User: The target is cytochrome c from Ottowia sp., and the binder is an antibody Fv made of VH and VL.
Target sequence: MSARRIRVAHGALWLAAATACAGALAQEPDFAAPGKKLFVEGVPGQVNCALCHVLEHAGSQGPVGPNLNELGPDEERVRKAVRNGIGPMPAFSWLSDDQVTLLARYVAWASKPR
Starting design: VH: DVQLQESGPSLVKPSQTLSLTCSVTGDSIESGVWSWIRKFPGNRLEYMGFVLINDYTGYNPSLKSRISITRDTSKNQYYLDLNSVTTEDTATYYCANGFLDYWGQGTLVTVSA VL: DIVLTQSPATLSVTPGNSVSLSCRASQSVYSSVHWYQQKSHESPRLLIKYASKLESGIPSRFSGSGSGTDFTLSINSVETEDFGMYFCQQSFEQPHTFGGGTKLEIK

The predicted pose of the binder on its target:
Amino acid sequence: MSARRIRVAHGALWLAAATACAGALAQEPDFAAPGKKLFVEGVPGQVNCALCHVLEHAGSQGPVGPNLNELGPDEERVRKAVRNGIGPMPAFSWLSDDQVTLLARYVAWASKPR
Amino acid sequence: DVQLQESGPSLVKPSQTLSLTCSVTGDSIESGVWSWIRKFPGNRLEYMGFVLINDYTGYNPSLKSRISITRDTSKNQYYLDLNSVTTEDTATYYCANGFLDYWGQGTLVTVSA
Amino acid sequence: DIVLTQSPATLSVTPGNSVSLSCRASQSVYSSVHWYQQKSHESPRLLIKYASKLESGIPSRFSGSGSGTDFTLSINSVETEDFGMYFCQQSFEQPHTFGGGTKLEIK
């Protein structure tokens, strides 16, 4: 009669620890990694966004365009600027529509406060 | 450390082209942004423009029809050409990097008949 | 073009006293204002980047503040080597522009 088994807490602890480890990894939108790559690397031999713009998520410090974290552009503003150019920023006519959309989503997301 | 040095004529006649060279040491001009600035008599500074990869440029609109900034990466030099100068183009001309934290010593160019 | 208005045009100070120099932008430039010192026969020297970030090698008696349209460069306990011209510059929008300068001179 004297033996009472204590066994349930260890199972719950292991499951909670596994969930906590997965939750500790920061989750970004699907477009963040490819968007950053396109922003920083661009297309070989062509101007890229990082040369001219500060965007903290991308780690860029380009000095001649506006700081995108301060500007905080929405997707439509980014899309228009990339497609058509604005002032000394050229139209990025070598980018596909999908690439322009990727940049627009990435920059709009990355430029906002988190 | 990065060093920039301007060279070119100190006297140019009206209607001619002012041509200056910036020689860069301590860094490659193949990447980055490279600028020209001038200082008029009376201490007014004017950002003239820049050049970067694939010879992409951005010019001050006040100079757009007259200015050309080019580069030669094999010599690690970049250049300013300013066409059709007048006496109002008399200034000290500086080359500088994109953040304007490294400047050449400046060269005075006088435009006079 | 974004106009930067610096005031005063000339500021006379006795060494050891503190001063503040003003730069006002014609529209918001957020924090994209930088401060330069230029002494006679020298090139401009960057002191402060992005309104308040002190450049490496610049004495801590220099500080910057402001955002939007109003910016201040402060010099605590002015030293004799501080006399010269001070310019603000905005990098938010092309063409980049400079203020007209403040001359800091000995009283």
The structures and binding effects discussed here all come from computation; none has been measured in a laboratory.

User: Number each chain sequentially from its first residue. The first variant carries VL S32K. In terms of binding, is it an improvement or a regression over the parent, here the starting design?

Expert: A regression, and a large one by prediction, so the parent stays as it is. VL S32 is in CDR-L1, where it hydrogen-bonds to the target's E70. With K32 the model gives no reliable placement for the side chain, so that bond can't be counted on. Lysine's charge is opposite to that of E70, yet this doesn't rescue the variant. A likely reason is size: a long side chain replaces a very small one.

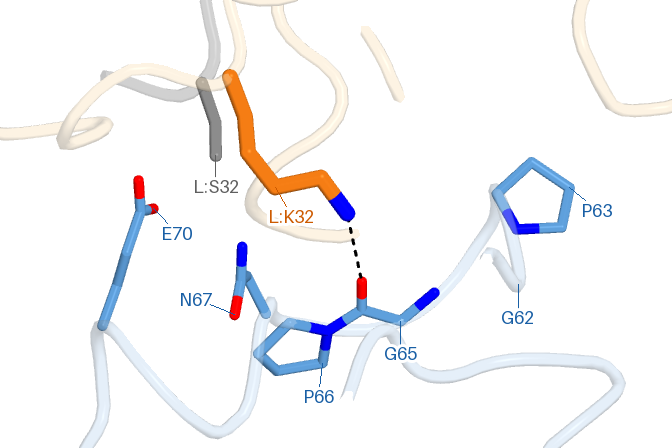
VL S32K near the target's P66, N67 and E70, with the old side chain in gray, the new one in orange and the target's residues in blue. Each close-up shows one of several predicted models, with close polar atoms joined by dashes; the text counts only contacts that most of the models share.

User: Next, three changes together: VH Y56I, VH F99N and VL H96Y. Should this be considered a gain-of-binding variant?

Expert: No, it is predicted to lose binding, by a plain margin, and the parent is kept. In the parent, Y56 in CDR-H2 rests against the target's P90, F99 in CDR-H3 covers Q61 and P63, and H96 in CDR-L3 touches V64 and hydrogen-bonds to its backbone. None of the three replacements has a dependable modelled position. Losing two aromatic side chains from a proline-rich surface may contribute, but the changes came together, so the blame can't be divided.

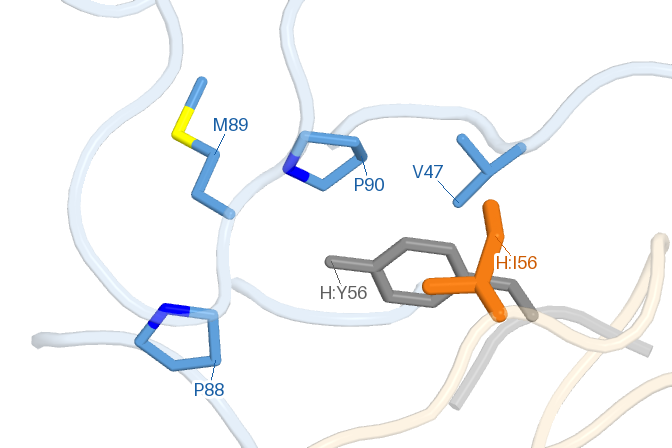
VH Y56I, one of the three changes, beside the target's V47, P88, M89 and P90.

User: Take VH L52F on the same parent. What is your verdict: a help, a hindrance, or neither for binding the target?

Expert: A hindrance, according to the prediction, and a plain one; L52 stays. This CDR-H2 leucine sits against the target's V47 and L51, a greasy patch. Phenylalanine is greasy too, so polarity can't be the problem. The model doesn't settle where F52 goes, and the likeliest explanation is that the larger, rigid ring fits less well than leucine.

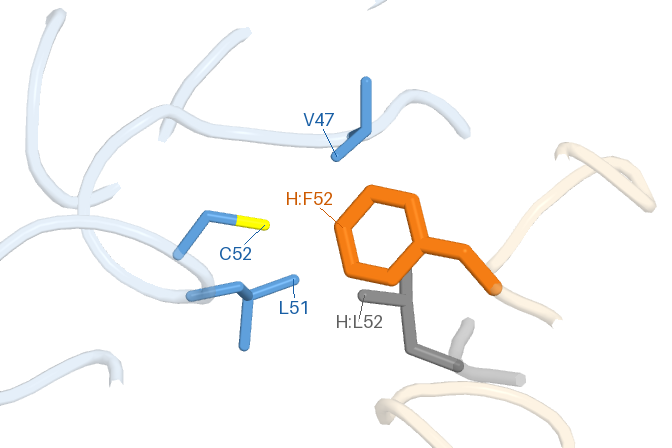
VH L52F beside the target's V47, L51 and C52.

User: How is the favourability of binding affected by VH Y56E alone?

Expert: It is predicted to go down, plainly, so the parent keeps Y56. The tyrosine lies against the target's P90, while E56 holds no steady contact with the target. VH V33, in CDR-H1, also loses its contact with V64. Glutamate is shorter and charged and offers no ring to lay on a proline, which probably accounts for much of the loss.

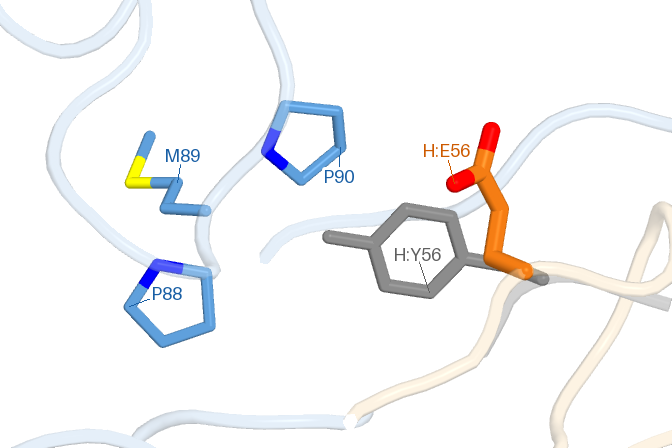
VH Y56E beside the target's P88, M89 and P90.

User: Now three changes at once: VH I53M, VL K53R and VL F92L. What happens to binding in this variant?

Expert: It likely goes up, by a plain margin, and all three changes are carried into the new parent. In CDR-H2, I53 touches only the target's V47, whereas M53 reaches Q46, V47 and L51. In CDR-L2, R53 comes loosely near E56, where K53 had no steady contact. In CDR-L3, the contact with P66 thins from a real one with F92 to a slight one with L92. The longer, flexible methionine offers the clearest gain in contact, though the prediction covers the trio and can't credit one member.

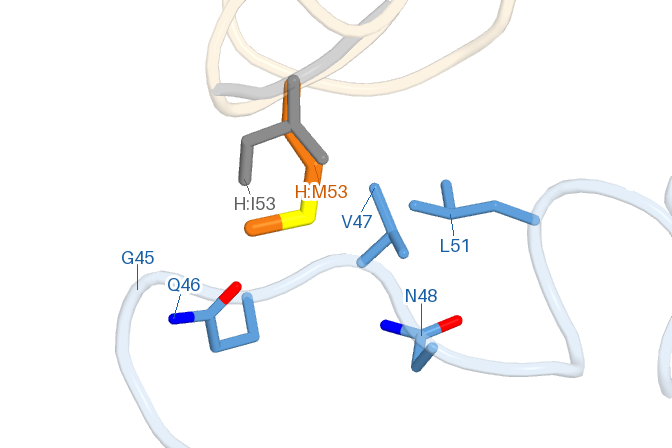
VH I53M, one of the three changes, beside the target's Q46, V47 and L51.

User: On that new parent, consider VH G98V. Is it an improvement or a regression?

Expert: A regression, predicted to be large, so G98 remains. This CDR-H3 glycine only grazes the target's P63, and the model can't place V98 with any assurance. Since so little contact was there to lose, the contacts alone don't explain the size of the drop. One inference is that the loop needs a residue without a side chain here.

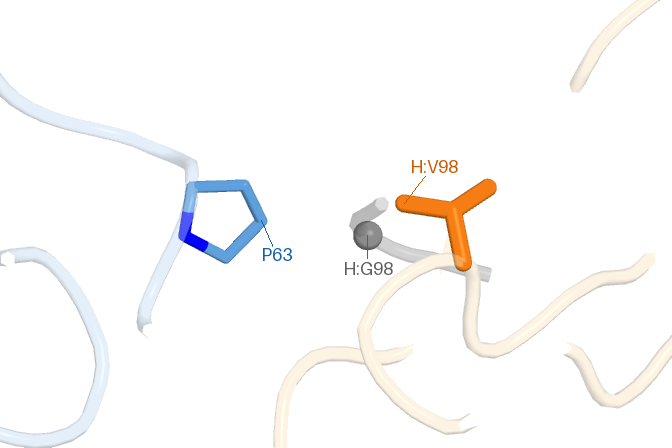
VH G98V near the target's P63.

User: Back to position 56, this time with VH Y56R. Should it be considered a gain-of-binding variant?

Expert: No, predicted binding is neutral, and the parent doesn't change. In this parent, Y56 touches the target's V47 and P90 and hydrogen-bonds to the backbone of P88. R56 gives up that bond but still lies along V47 and P90, and adds W94. Unlike glutamate, arginine has a long side chain that can cover these residues despite its charge, which may be why the exchange comes out even.

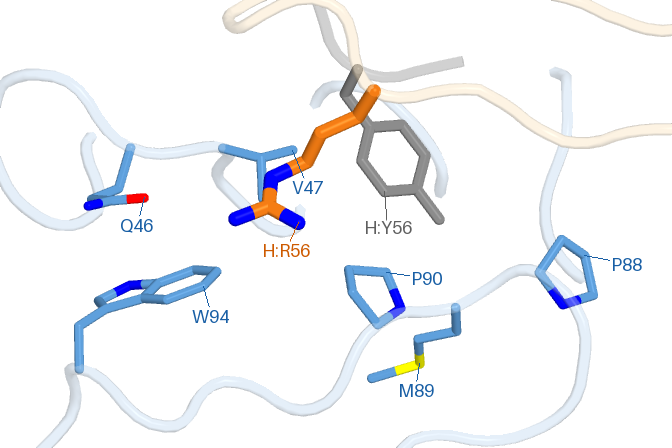
VH Y56R beside the target's V47, P88, P90 and W94.

User: Could you give a verdict on VH F99H: a help, a hindrance, or neither?

Expert: A help, by a plain predicted margin, and H99 joins the parent. The contacts barely explain it: F99 and H99 both sit on the target's Q61 and P63. Histidine keeps an aromatic ring for the proline but is more polar than phenylalanine, which may suit a neighbour like Q61.

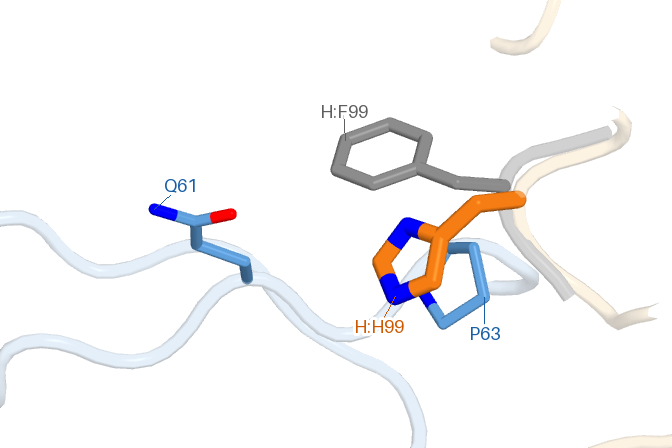
VH F99H beside the target's Q61 and P63.

User: How does VL S91L affect the favourability of binding?

Expert: It is predicted to be essentially unaffected, so the parent keeps S91. This CDR-L3 serine only skims the target's P63 and G65. L91 skims the same two and P66 as well. The added greasy bulk finds no firm contact, which fits a neutral result.

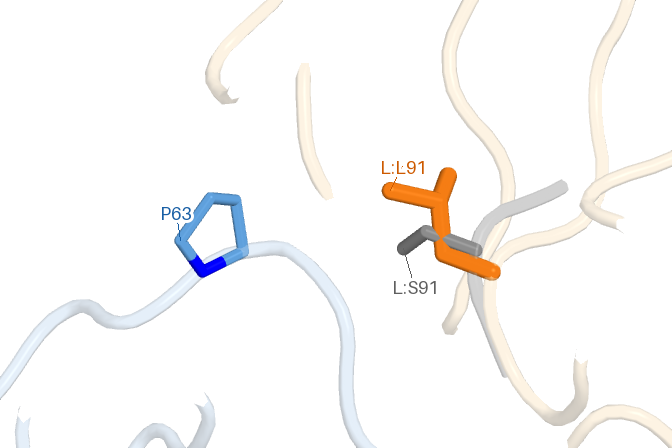
VL S91L near the target's P63.

User: VL S32R brings another positive charge to CDR-L1. What happens to binding?

Expert: It likely goes down, and by a large amount, so S32 stays. Here the model does place the new side chain: R32 lies against the target's N67 and E70, and VH N54 even gains a hydrogen bond to Q46. Those contacts look favourable, yet the prediction is as firmly against arginine as it was against lysine. That again points to bulk as the likely problem, with opposite charge to E70 not enough to make up for it.

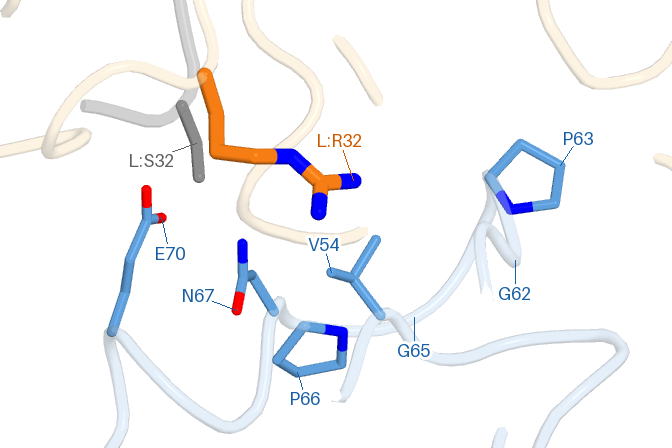
VL S32R beside the target's P66, N67 and E70.

User: Next, VH Y56S, VH G58I and VH H99M together. Improvement or regression over the parent?

Expert: A regression, plain in the prediction, and none of the three is kept. S56 loses the hydrogen bond to the backbone of the target's P88 and the contact with P90, leaving only a brush with V47. I58 does gain a contact with P88, which G58 hardly touched. M99 stays on P63 but leaves Q61, and V33 loses P63. Small S56 can't span what Y56 covered, a probable part of the loss, though the shares of the three can't be separated.

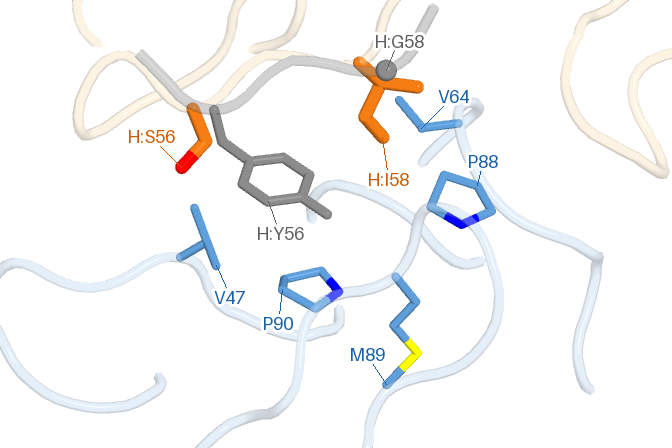
VH Y56S and G58I, two of the three changes, beside the target's V47, V64, P88 and P90.

User: And VH Y56F with VL Y50L and VL L92V: is that a gain-of-binding variant?

Expert: No, it is predicted to lose binding, plainly, and the parent stands. F56 still rests on the target's P90 but, lacking tyrosine's hydroxyl, drops the hydrogen bond to the backbone of P88. In CDR-L2, Y50 had loose contacts with V54, N67 and E70, and L50 has none that last. V92 grazes P66 just as L92 did. M53 also loses Q46. The missing polar groups are a plausible cause, but the variant doesn't show which change matters most.

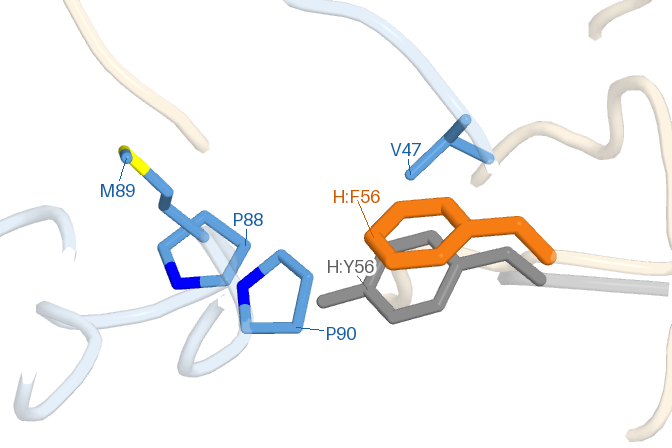
VH Y56F, one of the three changes, beside the target's V47, P88 and P90.

User: What is your verdict on VL L92T by itself: a help, a hindrance, or neither?

Expert: A help, by a plain predicted margin, so T92 enters the parent. The contacts give no reason, because leucine and threonine both merely graze the target's P66. Threonine is smaller and more polar, and it may be that a position with so little greasy contact has no need of a greasy side chain.

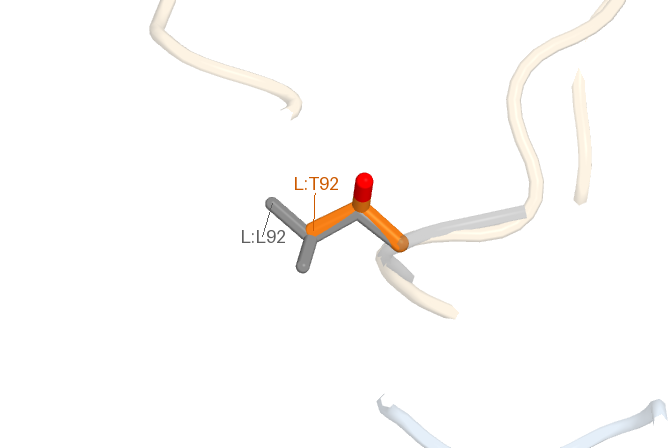
VL L92T, with no target residue close enough to be drawn.

User: How is the favourability of binding affected by VH F50W?

Expert: It is predicted to go up, plainly, and W50 becomes part of the parent. F50, in CDR-H2, sits on the target's V64. W50 keeps that contact and extends to P88. The larger aromatic surface, now shared between a valine and a proline, is the probable source of the gain.

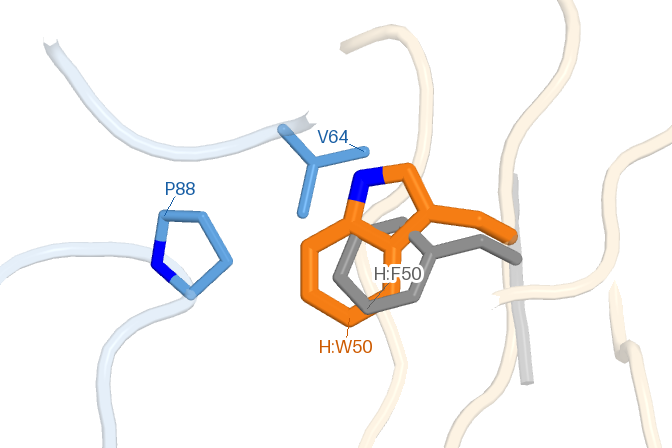
VH F50W beside the target's V64 and P88.

User: What happens to binding with VH S31R?

Expert: It likely stays put, so the parent keeps S31. This CDR-H1 position has no steady contact with the target, whether it holds serine or arginine. A new charge that meets no partner would be expected to change little.

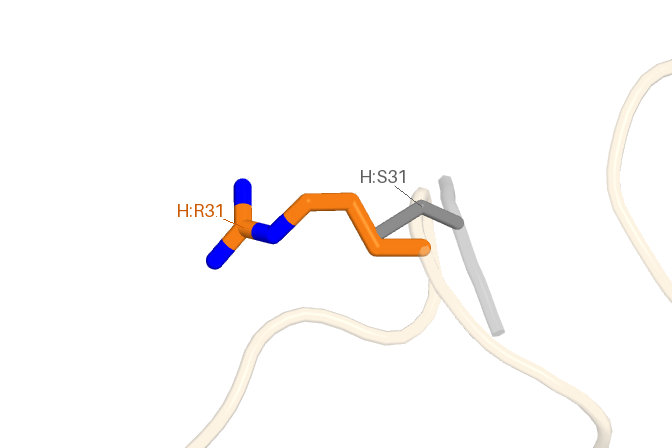
VH S31R, with no target residue close enough to be drawn.

User: VH G98Y puts a large aromatic residue in CDR-H3. Is it an improvement or a regression?

Expert: A regression, again predicted to be large, and G98 stays. Y98 does make contacts that glycine can't, against the target's P63 and V64, while V33 loses P63. More contact with worse predicted binding suggests that the cost lies in the side chain itself, in keeping with what valine did here.

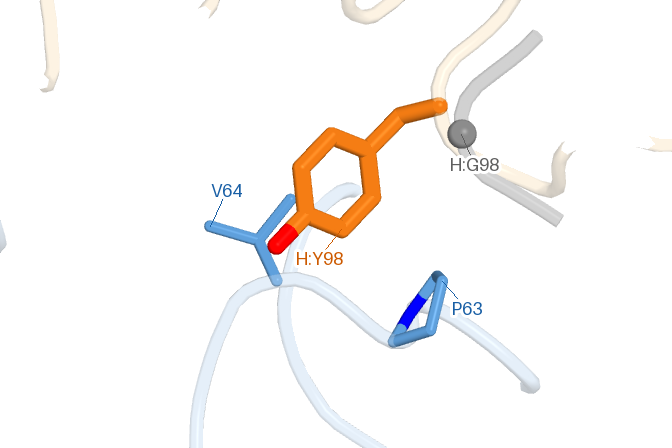
VH G98Y beside the target's P63 and V64.

User: Now VH Y56G, VL S31D and VL Y50F together. Does this variant gain binding?

Expert: No, it is predicted to lose binding heavily, and the parent is unchanged. G56 has no side chain to lay on the target's V47 and P90. In CDR-L1, the backbone of S31 hydrogen-bonds to E70, whereas D31 puts a negative charge close to that negative residue. F50 does settle against V54, which Y50 only grazed. VH N54 loses its hydrogen bond to the backbone of G45. Lost packing and like charges both probably hurt, in proportions this variant can't reveal.

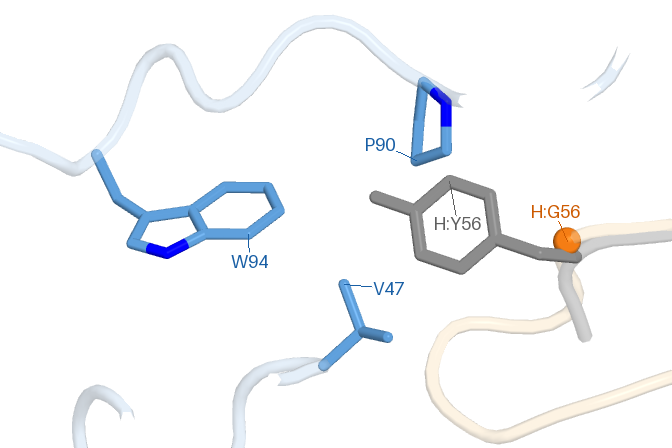
VH Y56G, one of the three changes, beside the target's V47, P90 and W94.

User: Which design is the overall best, and what does this target want from a binder?

Expert: The best is the current parent, which carries VH F50W, I53M and F99H with VL K53R and F92T. It is predicted to bind far better than the starting design.
Final design: VH: DVQLQESGPSLVKPSQTLSLTCSVTGDSIESGVWSWIRKFPGNRLEYMGWVLMNDYTGYNPSLKSRISITRDTSKNQYYLDLNSVTTEDTATYYCANGHLDYWGQGTLVTVSA VL: DIVLTQSPATLSVTPGNSVSLSCRASQSVYSSVHWYQQKSHESPRLLIKYASRLESGIPSRFSGSGSGTDFTLSINSVETEDFGMYFCQQSTEQPHTFGGGTKLEIK

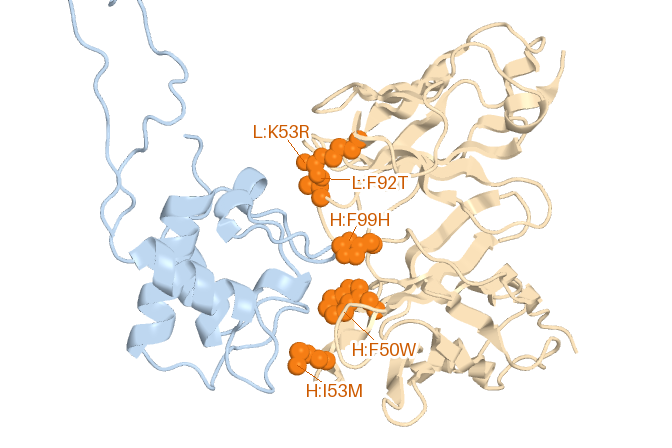
The whole final complex, with the target in pale blue, the binder in pale orange and the side chains that differ from the start as orange spheres.

Expert: The predictions favor a binder that lays greasy and aromatic side chains over the target's valines, leucine and prolines, with a few well-placed polar contacts.

In VH, position 50 favors a broad aromatic, with tryptophan ahead of phenylalanine over V64 and P88. Position 52 favors leucine over phenylalanine against V47 and L51. At 53, methionine reaches more of the target than isoleucine, though its benefit was only seen alongside other changes. Position 56 needs a long side chain that can cover V47 and P90: tyrosine and arginine come out level, and glutamate is worse. Isoleucine, serine, phenylalanine and glycine there appeared only in losing combinations, so the case against each is weaker. At 99, histidine is favored over phenylalanine beside Q61 and P63. Position 98 should stay glycine, since both valine and tyrosine are predicted to be very costly.

In VL, keep S32 small, because lysine and arginine both do badly despite the attraction E70 might offer. A negative charge at 31, close to E70, looks unwise, though it was only seen in combination. Threonine is favored over leucine at 92, for reasons the contacts don't show. Q94 and H96 meet V64 in the final model; Q94 was never varied, and H96 only in a losing combination, so keeping both is the cautious choice.

Above all, added contact isn't enough by itself: R32 and Y98 both touch more of the target, and both are predicted to bind far worse.